Q: The target is a helix-hairpin-helix DNA-binding motif protein from Streptococcaceae: MRLTSTTGKLNINKASLSELQEISGIGAKRAQDIIDTRDSRGGFKKLEDLKEVSGIGEKTLERLKEAIRLD

The starting antibody Fv is: VH: EVQLVESGGGLVQPGGSLRLSCVASGFTFSSFDMNWVRQAPGKGLEWLSYISHNGITIYYADSVKGRFTISRDNAKNSMYLQMNSLRAEDTAVYYCVRQRGSGDDPPDPDNLASWGQGTLVTVSS VL: DIVMTQSPLSLPVTPGEPASISCRSSQSVDFLGFILLDWYLQKPGQSPQLLIYLVSNRASGVPDRFSGSGSGTDFTLKISRVEAEDVGVYYCMQDYQPSTFGQGTRLEIK

Backbone model:
């Protein structure tokens, strides 16, 4: 079960490691990579910034956008 | 043409240290995650370490954690492996490996994984 | 770590006959709909070279007698008609977590 606030989407800048792993196709490594990148840059300003995360490119970002949002 | 050229291998005594280098050309080095992989004589492939394109995320295999340090210098198109406290079982050919593109989704043929020729490290008295 | 298990580990084949190599991952390697499973061939005396990426896509220059397939955690590399140049060690590899390799399958002409 996933808890989300606005559109059923997870806030990528506030999500915990365990919340990220609830996204289908996101395991512990990928969730930690997202958090590490988020922390190093002081948060994501645009969803396109997620391409800085290992393994996230244009198509993977499109799939990820179905599950996440920014505030 | 993608090229990865490893250097710094050689003969070293147990307990010694060695620094491997990998110089990249033919692609935008700063856009690609990189790995070190080794192969002991007559054995299979063993992944050792990973470093993300921006250097933020680093992983090590348990067999080398605490002894080996991966780093990269994107301005010099180079990746390094500092190997300390070397043991006989570290004897292997060490490969620099460009991971499939992280900034471009497959199946772009120009973003496929690529391997260097390897550099031999021999740890022997 | 994700453990990759190959079978068989030794595969003697008569030239012109098909060959099949199995690879199983200990857990899912699905990253947002991309199955991060690749196959490598290491010919004698050479560095490994990419053969198949993302389960079923042939790398540049790989003959169409090579094909990959799989679902869930079970993956297969097939060679429809083995040729002498196909000898070497075949590795499956996952790239979902830090990369890990199968044990290798040594293909030899008998």
């Amino acid at each position: 079960m996933r808890l989300t606030s606005t559109t059923g989407k997870l806030n990528i800048n506030k999500a915990s490691l365990s919340e990220l792993q609830e996204i289908s196709g996101i395991g512990a490594k990928r969730a930690q990579d997202i958090i590490d990148t988020r922390d190093s840059r002081g948060g994501f300003k645009k969803l396109e910034d997620l391409k800085e995360v290992s393994g996230i490119g244009e198509k993977t970002l499109e799939r990820l956008k179905e599950a996440i949002r920014l505030d | 043409e993608v090229q990865l050229v490893e250097s710094g291998g050689g003969l070293v005594q147990p307990g010694g240290s060695l620094r491997l280098s990998c110089v990249a050309s033919g692609f935008t080095f700063s856009s690609f995650d990189m790995n070190w992989v080794r192969q002991a004589p007559g054995k299979g492939l063993e992944w050792l370490s990973y470093i993300s394109h921006n250097g933020i995320t680093i992983y090590y295999a348990d067999s080398v954690k605490g002894r080996f340090t991966i780093s990269r210098d994107n301005a010099k198109n180079s990746m390094y492996l500092q190997m300390n406290s070397l043991r006989a079982e570290d004897t292997a050919v060490y490969y620099c490996v460009r991971q499939r593109g992280s900034g471009d989704d497959p199946p772009d043929p120009d973003n496929l994984a690529s391997w260097g020729q390897g550099t031999l490290v021999t740890v022997s008295s | 770590d994700i453990v990759m298990t190959q079978s068989p580990l030794s595969l003697p084949v008569t030239p012109g006959e098909p060959a099949s190599i199995s690879c199983r991952s200990s857990q899912s390697v699905d990253f947002l709909g991309f199955i991060l499973l690749d196959w490598y061939l290491q010919k004698p005396g050479q560095s490994p070279q990419l053969l198949i990426y993302l389960v079923s896509n042939r790398a540049s220059g790989v003959p169409d007698r090579f094909s990959g397939s799989g679902s869930g955690t079970d993956f297969t590399l097939k060679i429809s008609r083995v040729e002498a140049e196909d000898v070497g060690v075949y590795y499956c590899m996952q790239d979902y977590q830090p990369s890990t390799f199968g044990q290798g399958t040594r293909l030899e002409i008998k």

How does it sit?

A: Every structure and binding effect here is computed, not measured. Binder residues are marked heavy or light and numbered sequentially along each chain; unmarked ones are the target's. Light F31, L32, F34 and Y96 cover the loop around I26 and the helix bearing T60. Heavy D33 and Y50 hydrogen-bond to S54, while heavy I56 and Y59 lie against the helix running from K29 to S40.

Q: The first design changes light D to S at position 30 and G to E at 33, residues that graze G25 and R63 respectively. Which way does affinity shift?

A: Sharply downward, by prediction, with no reliable pose. Such faint contacts don't explain it, though glycine may permit a loop shape that glutamate cannot.

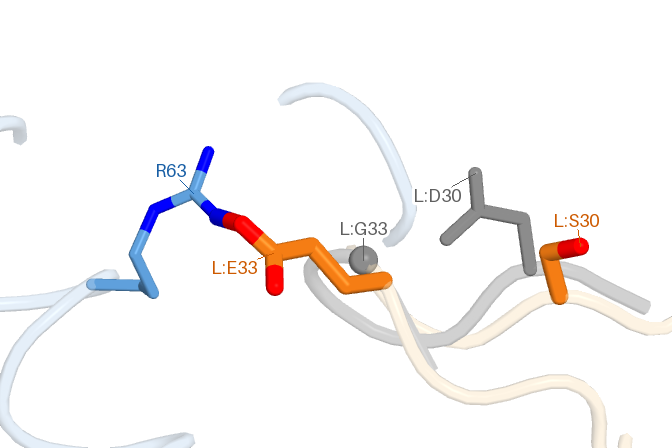
Light G33E and D30S with R63; close-ups show old side chains gray, new ones orange and target residues blue. Only one of the repeated predictions is pictured each time, with dashes for its possible hydrogen bonds; the text counts only contacts that most of the models share.

Q: Take light D to T at 30 and Y to T at 96, whose ring lies on G27 and hydrogen-bonds to its backbone. Before I order this, does it hurt binding?

A: Yes, predicted binding suffers badly, and the pose is uncertain. Threonine probably cannot match tyrosine's reach, though either mutation could be responsible.

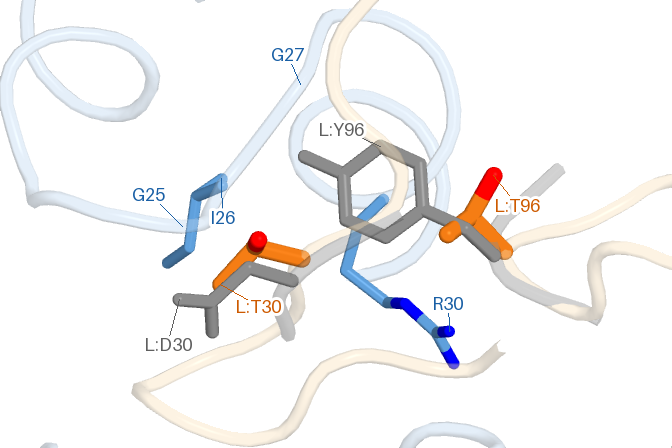
Light Y96T and D30T with G25, G27 and R30.

Q: Heavy T57 brushes D33 and D36; light L32 packs against I26, T60 and L64. Would heavy T to H at 57 with light L to T at 32 leave binding unaffected?

A: No, predicted binding plunges, without a dependable pose. A short, polar threonine may leave that greasy patch poorly covered.

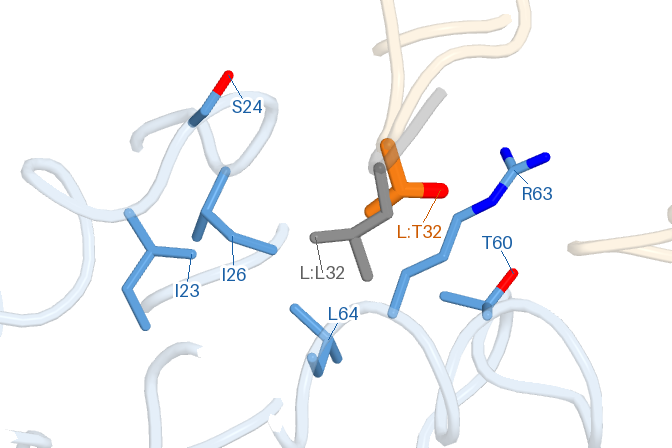
Light L32T with I26, T60 and L64.

Q: Light F31 rests against R30, G55 and T60. Which direction for light F to E at 31 with L to Y at 32, over the same greasy patch?

A: Downward; affinity likely falls steeply, and no convincing pose emerges. Glutamate might seem to suit R30, but it sacrifices a broad nonpolar face, and tyrosine may fit leucine's space poorly.

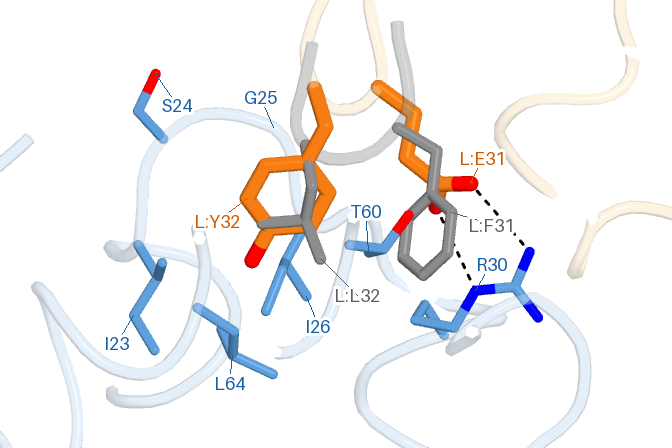
Light L32Y and F31E with I26, R30 and L64.

Q: Heavy D105 hydrogen-bonds to T60 and the backbone from G57 to T60. Does heavy D to L at 105 hurt, alongside light G to S at 33, beside R63?

A: Yes, heavily, in the prediction, leaving no trustworthy pose. Leucine's side chain cannot accept hydrogen bonds at that helix's start, although losing light G33 may matter too.

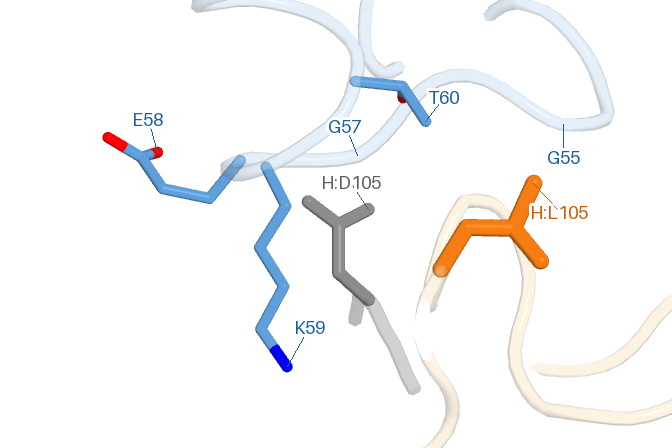
Heavy D105L with G57, K59 and T60.

Q: Heavy S102 skims K51, S54, G55 and G57; light F34 lies against K59 and T60. Is heavy S to Y at 102 with light F to Y at 34 neutral?

A: No, predicted binding drops. Heavy Y102 packs against S54 and light Y34 keeps the same partners, so the contacts offer no clear cause.

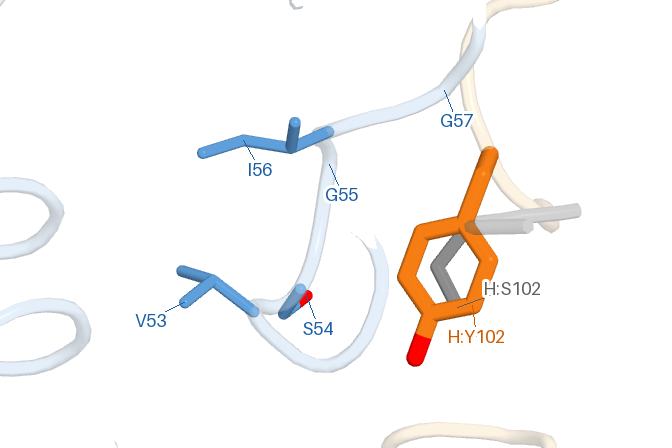
Heavy S102Y with S54, G55 and G57.

Q: Heavy I56 leans on D36 and S40; light Q97 grazes K29. Where do heavy I to V at 56 and light Q to N at 97 take affinity?

A: Downward, it is predicted. Both keep their neighbors, but light F31 loses T60. The shorter side chains may fit less snugly.

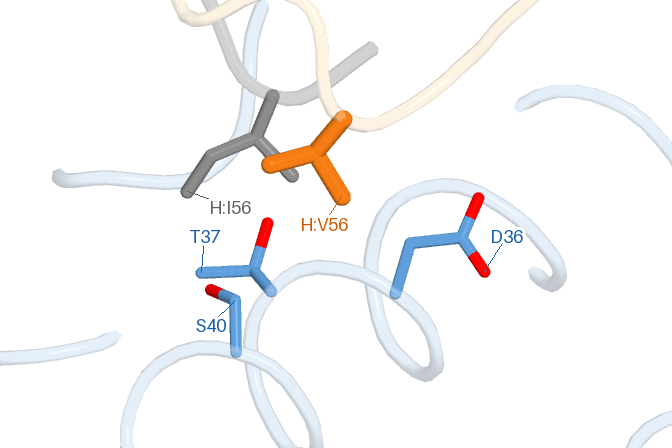
Heavy I56V with D36, T37 and S40.

Q: Does heavy S to R at 102, skimming the S54 loop, hurt when paired with light F to L at 31, against R30, G55 and T60?

A: Yes, modelled binding suffers. Heavy R102 bonds to the E52 backbone, but light L31 misses T60, suggesting leucine covers too little.

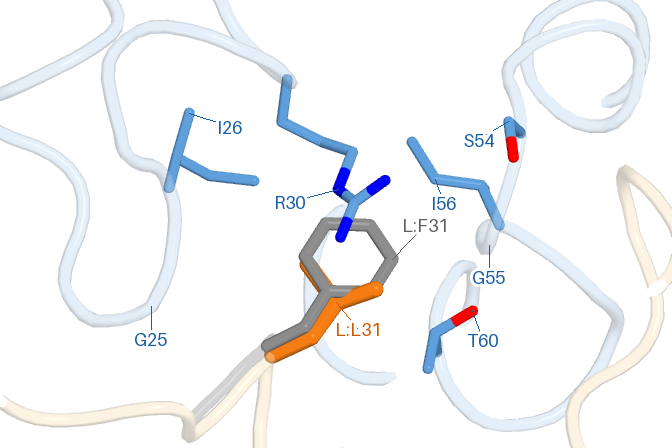
Light F31L with R30, G55 and T60.

Q: Heavy T57 only brushes D33 and D36, and heavy G101 has no steady contact. Would T to S at 57 and G to A at 101 leave binding unchanged?

A: No, predicted binding rises, and this becomes the template. Heavy S57 hydrogen-bonds to D33, which heavy Y59 now packs against. The smaller hydroxyl side chain may approach more easily; heavy A101 still makes no steady contact but could stiffen its loop.

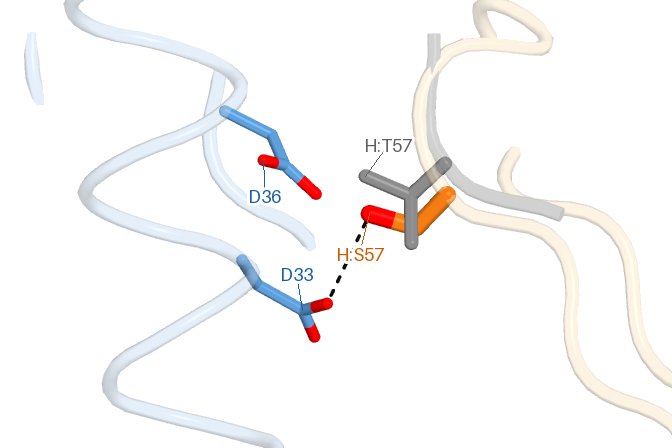
Heavy T57S with D33 and D36.

Q: In this template, light F31 also reaches I26, and light Y96 engages G25, G27 and R30. Which direction for F to W at 31 and Y to S at 96?

A: Downward; affinity likely drops. Light W31 bonds to the G55 backbone but loses I26 and T60, while light S96 merely grazes R30. The new bond apparently cannot offset the lost contacts.

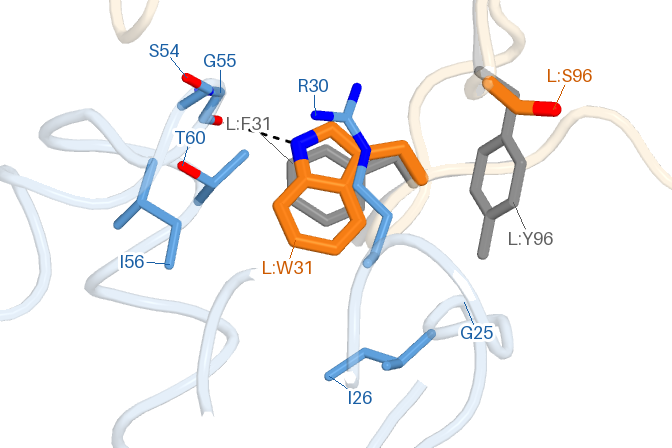
Light F31W and Y96S with I26, R30 and G55.

Q: Heavy G103 shares a backbone hydrogen bond with K59, which lies across the site from K29, the partner of light P98. Does heavy G to F at 103 with light P to Q at 98 hurt?

A: No, it is predicted to help, giving a new template. Heavy F103 only brushes G55 and light Q98 stays on K29, but heavy S57 gains a bond to D36 and light L32 packs against G25. The benefit may be indirect.

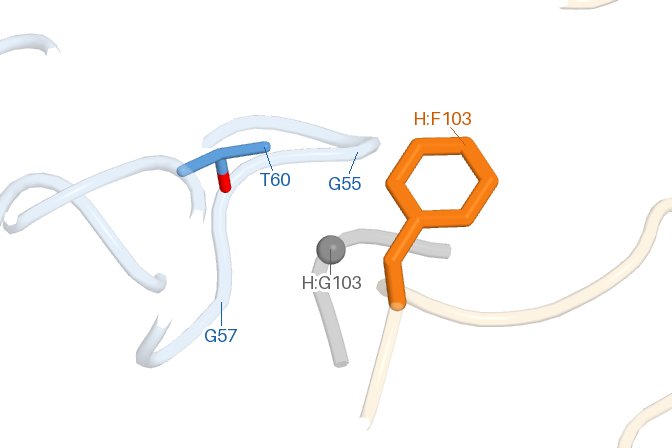
Heavy G103F with G55, G57 and T60.

Q: Heavy Y59 packs against K29 and D33 and hydrogen-bonds to the latter; heavy D105 now just grazes K59. Are Y to F at 59 and D to G at 105 neutral?

A: No, computed binding falls. Heavy F59 touches K29 and Q32, heavy G105 makes no steady contact, and heavy Y50 loses its S54 bond. The missing hydroxyl plausibly matters beside acidic D33.

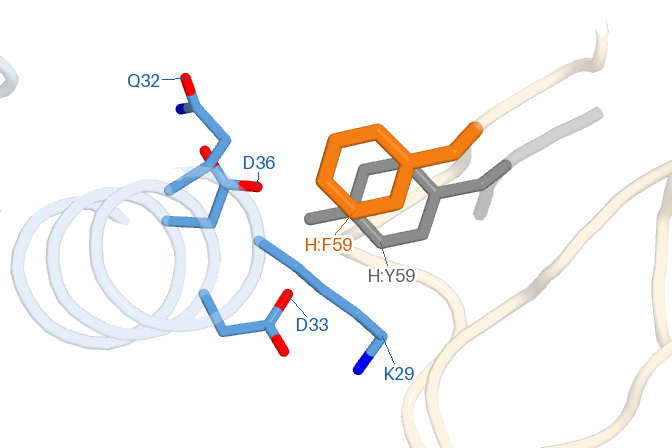
Heavy Y59F with K29, Q32 and D33.

Q: Heavy S57 bonds to D33 and D36; light L32 covers G25, I26, T60 and L64. Which way for heavy S to H at 57 with light L to N at 32?

A: Far downward, by prediction, with no reliable pose. This echoes the earlier pairing of histidine with a polar residue here, so crowding and lost nonpolar packing remain inseparable explanations.

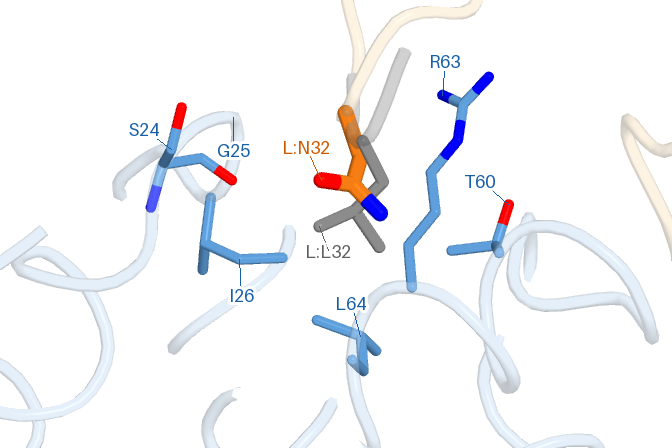
Light L32N with I26, T60 and L64.

Q: Heavy S102 brushes G55 and G57, and heavy F103 brushes G55. Before I order S to K at 102 and F to Y at 103, do they hurt?

A: No, predicted binding improves, and the template takes both. Heavy K102 packs against G57; heavy Y103 packs against G55, its backbone bonding to G55 and T60. Heavy A101 also bonds to the G55 backbone. The loop seems better seated, though neither mutation earns sole credit.

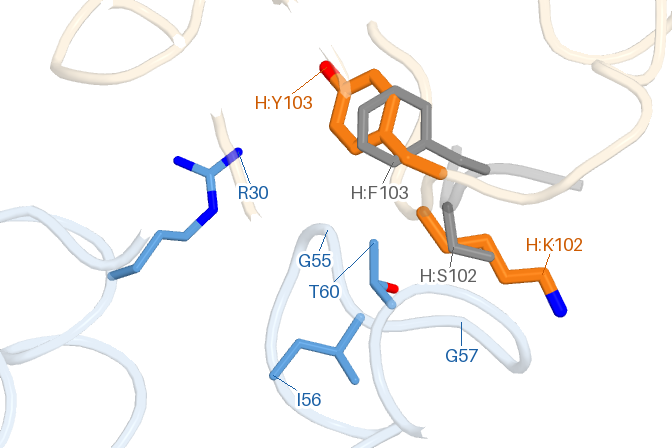
Heavy F103Y and S102K with G55, G57 and T60.

Q: Light F31 and Y96 together span G25 to G27, R30, G55 and T60. Would F to Q at 31 and Y to H at 96 leave binding unaffected?

A: No, a large drop is predicted. Light Q31 bonds to R30 but touches nothing else, light H96 only skims the glycines, and heavy Y103 loses its backbone bonds. Broad ring packing appears more valuable than the added polar contact.

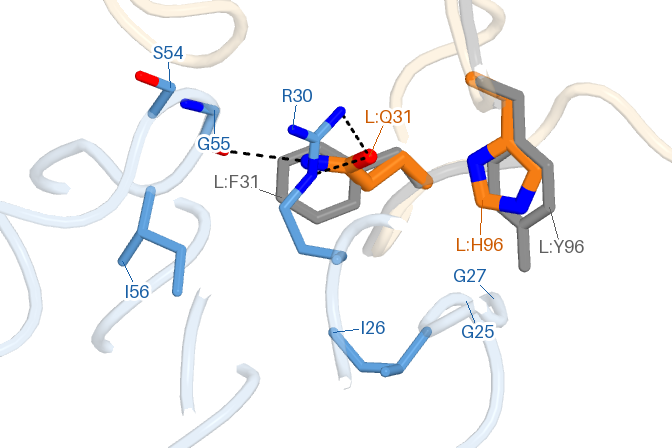
Light F31Q and Y96H with G25, G27 and R30.

Q: Heavy Y50 bonds to K29 and S54; light L32 covers the I26 patch. Which direction for heavy Y to V at 50 with light L to I at 32?

A: Neither; affinity is likely about unchanged, and the template stays. Heavy V50 has no steady contact, while light I32 keeps leucine's partners and adds packing against R63. Either heavy Y50 is dispensable or the effects cancel.

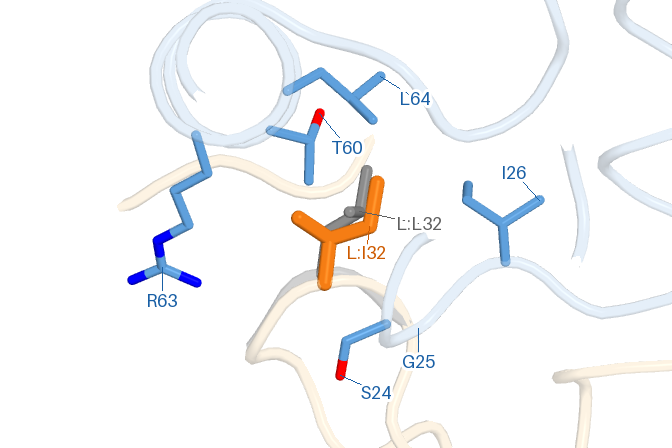
Light L32I with I26, R63 and L64.

Q: Which design is best overall?

A: The template with heavy S57, A101, K102 and Y103 and light Q98. It has a confident modelled interface and far better predicted binding than the start: VH: EVQLVESGGGLVQPGGSLRLSCVASGFTFSSFDMNWVRQAPGKGLEWLSYISHNGISIYYADSVKGRFTISRDNAKNSMYLQMNSLRAEDTAVYYCVRQRAKYDDPPDPDNLASWGQGTLVTVSS VL: DIVMTQSPLSLPVTPGEPASISCRSSQSVDFLGFILLDWYLQKPGQSPQLLIYLVSNRASGVPDRFSGSGSGTDFTLKISRVEAEDVGVYYCMQDYQQSTFGQGTRLEIK

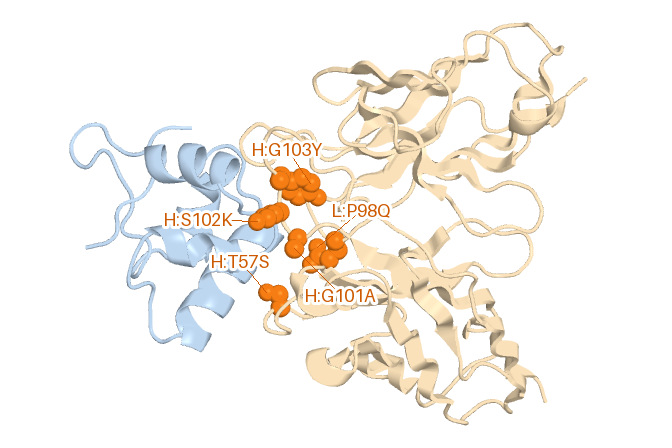
The final complex, with the target pale blue, the binder pale orange and changed side chains as orange spheres.

Q: What does this target want from a binder?

A: Mutations came in pairs, so individual preferences are inferred. The predictions favor nonpolar cover around I26, T60 and L64: phenylalanine at light 31, leucine or isoleucine at light 32, and tyrosine at light 96 over G27. Near D33 they favor hydroxyls, from heavy S57 and Y59, with heavy I56 packed alongside. Heavy 101 to 104 do best hugging G55 to T60, largely through backbone hydrogen bonds. The predictions argue against polar replacements at light 31 and 32, smaller residues at light 96, and, less certainly, histidine at heavy 57 or replacing light D30 or G33.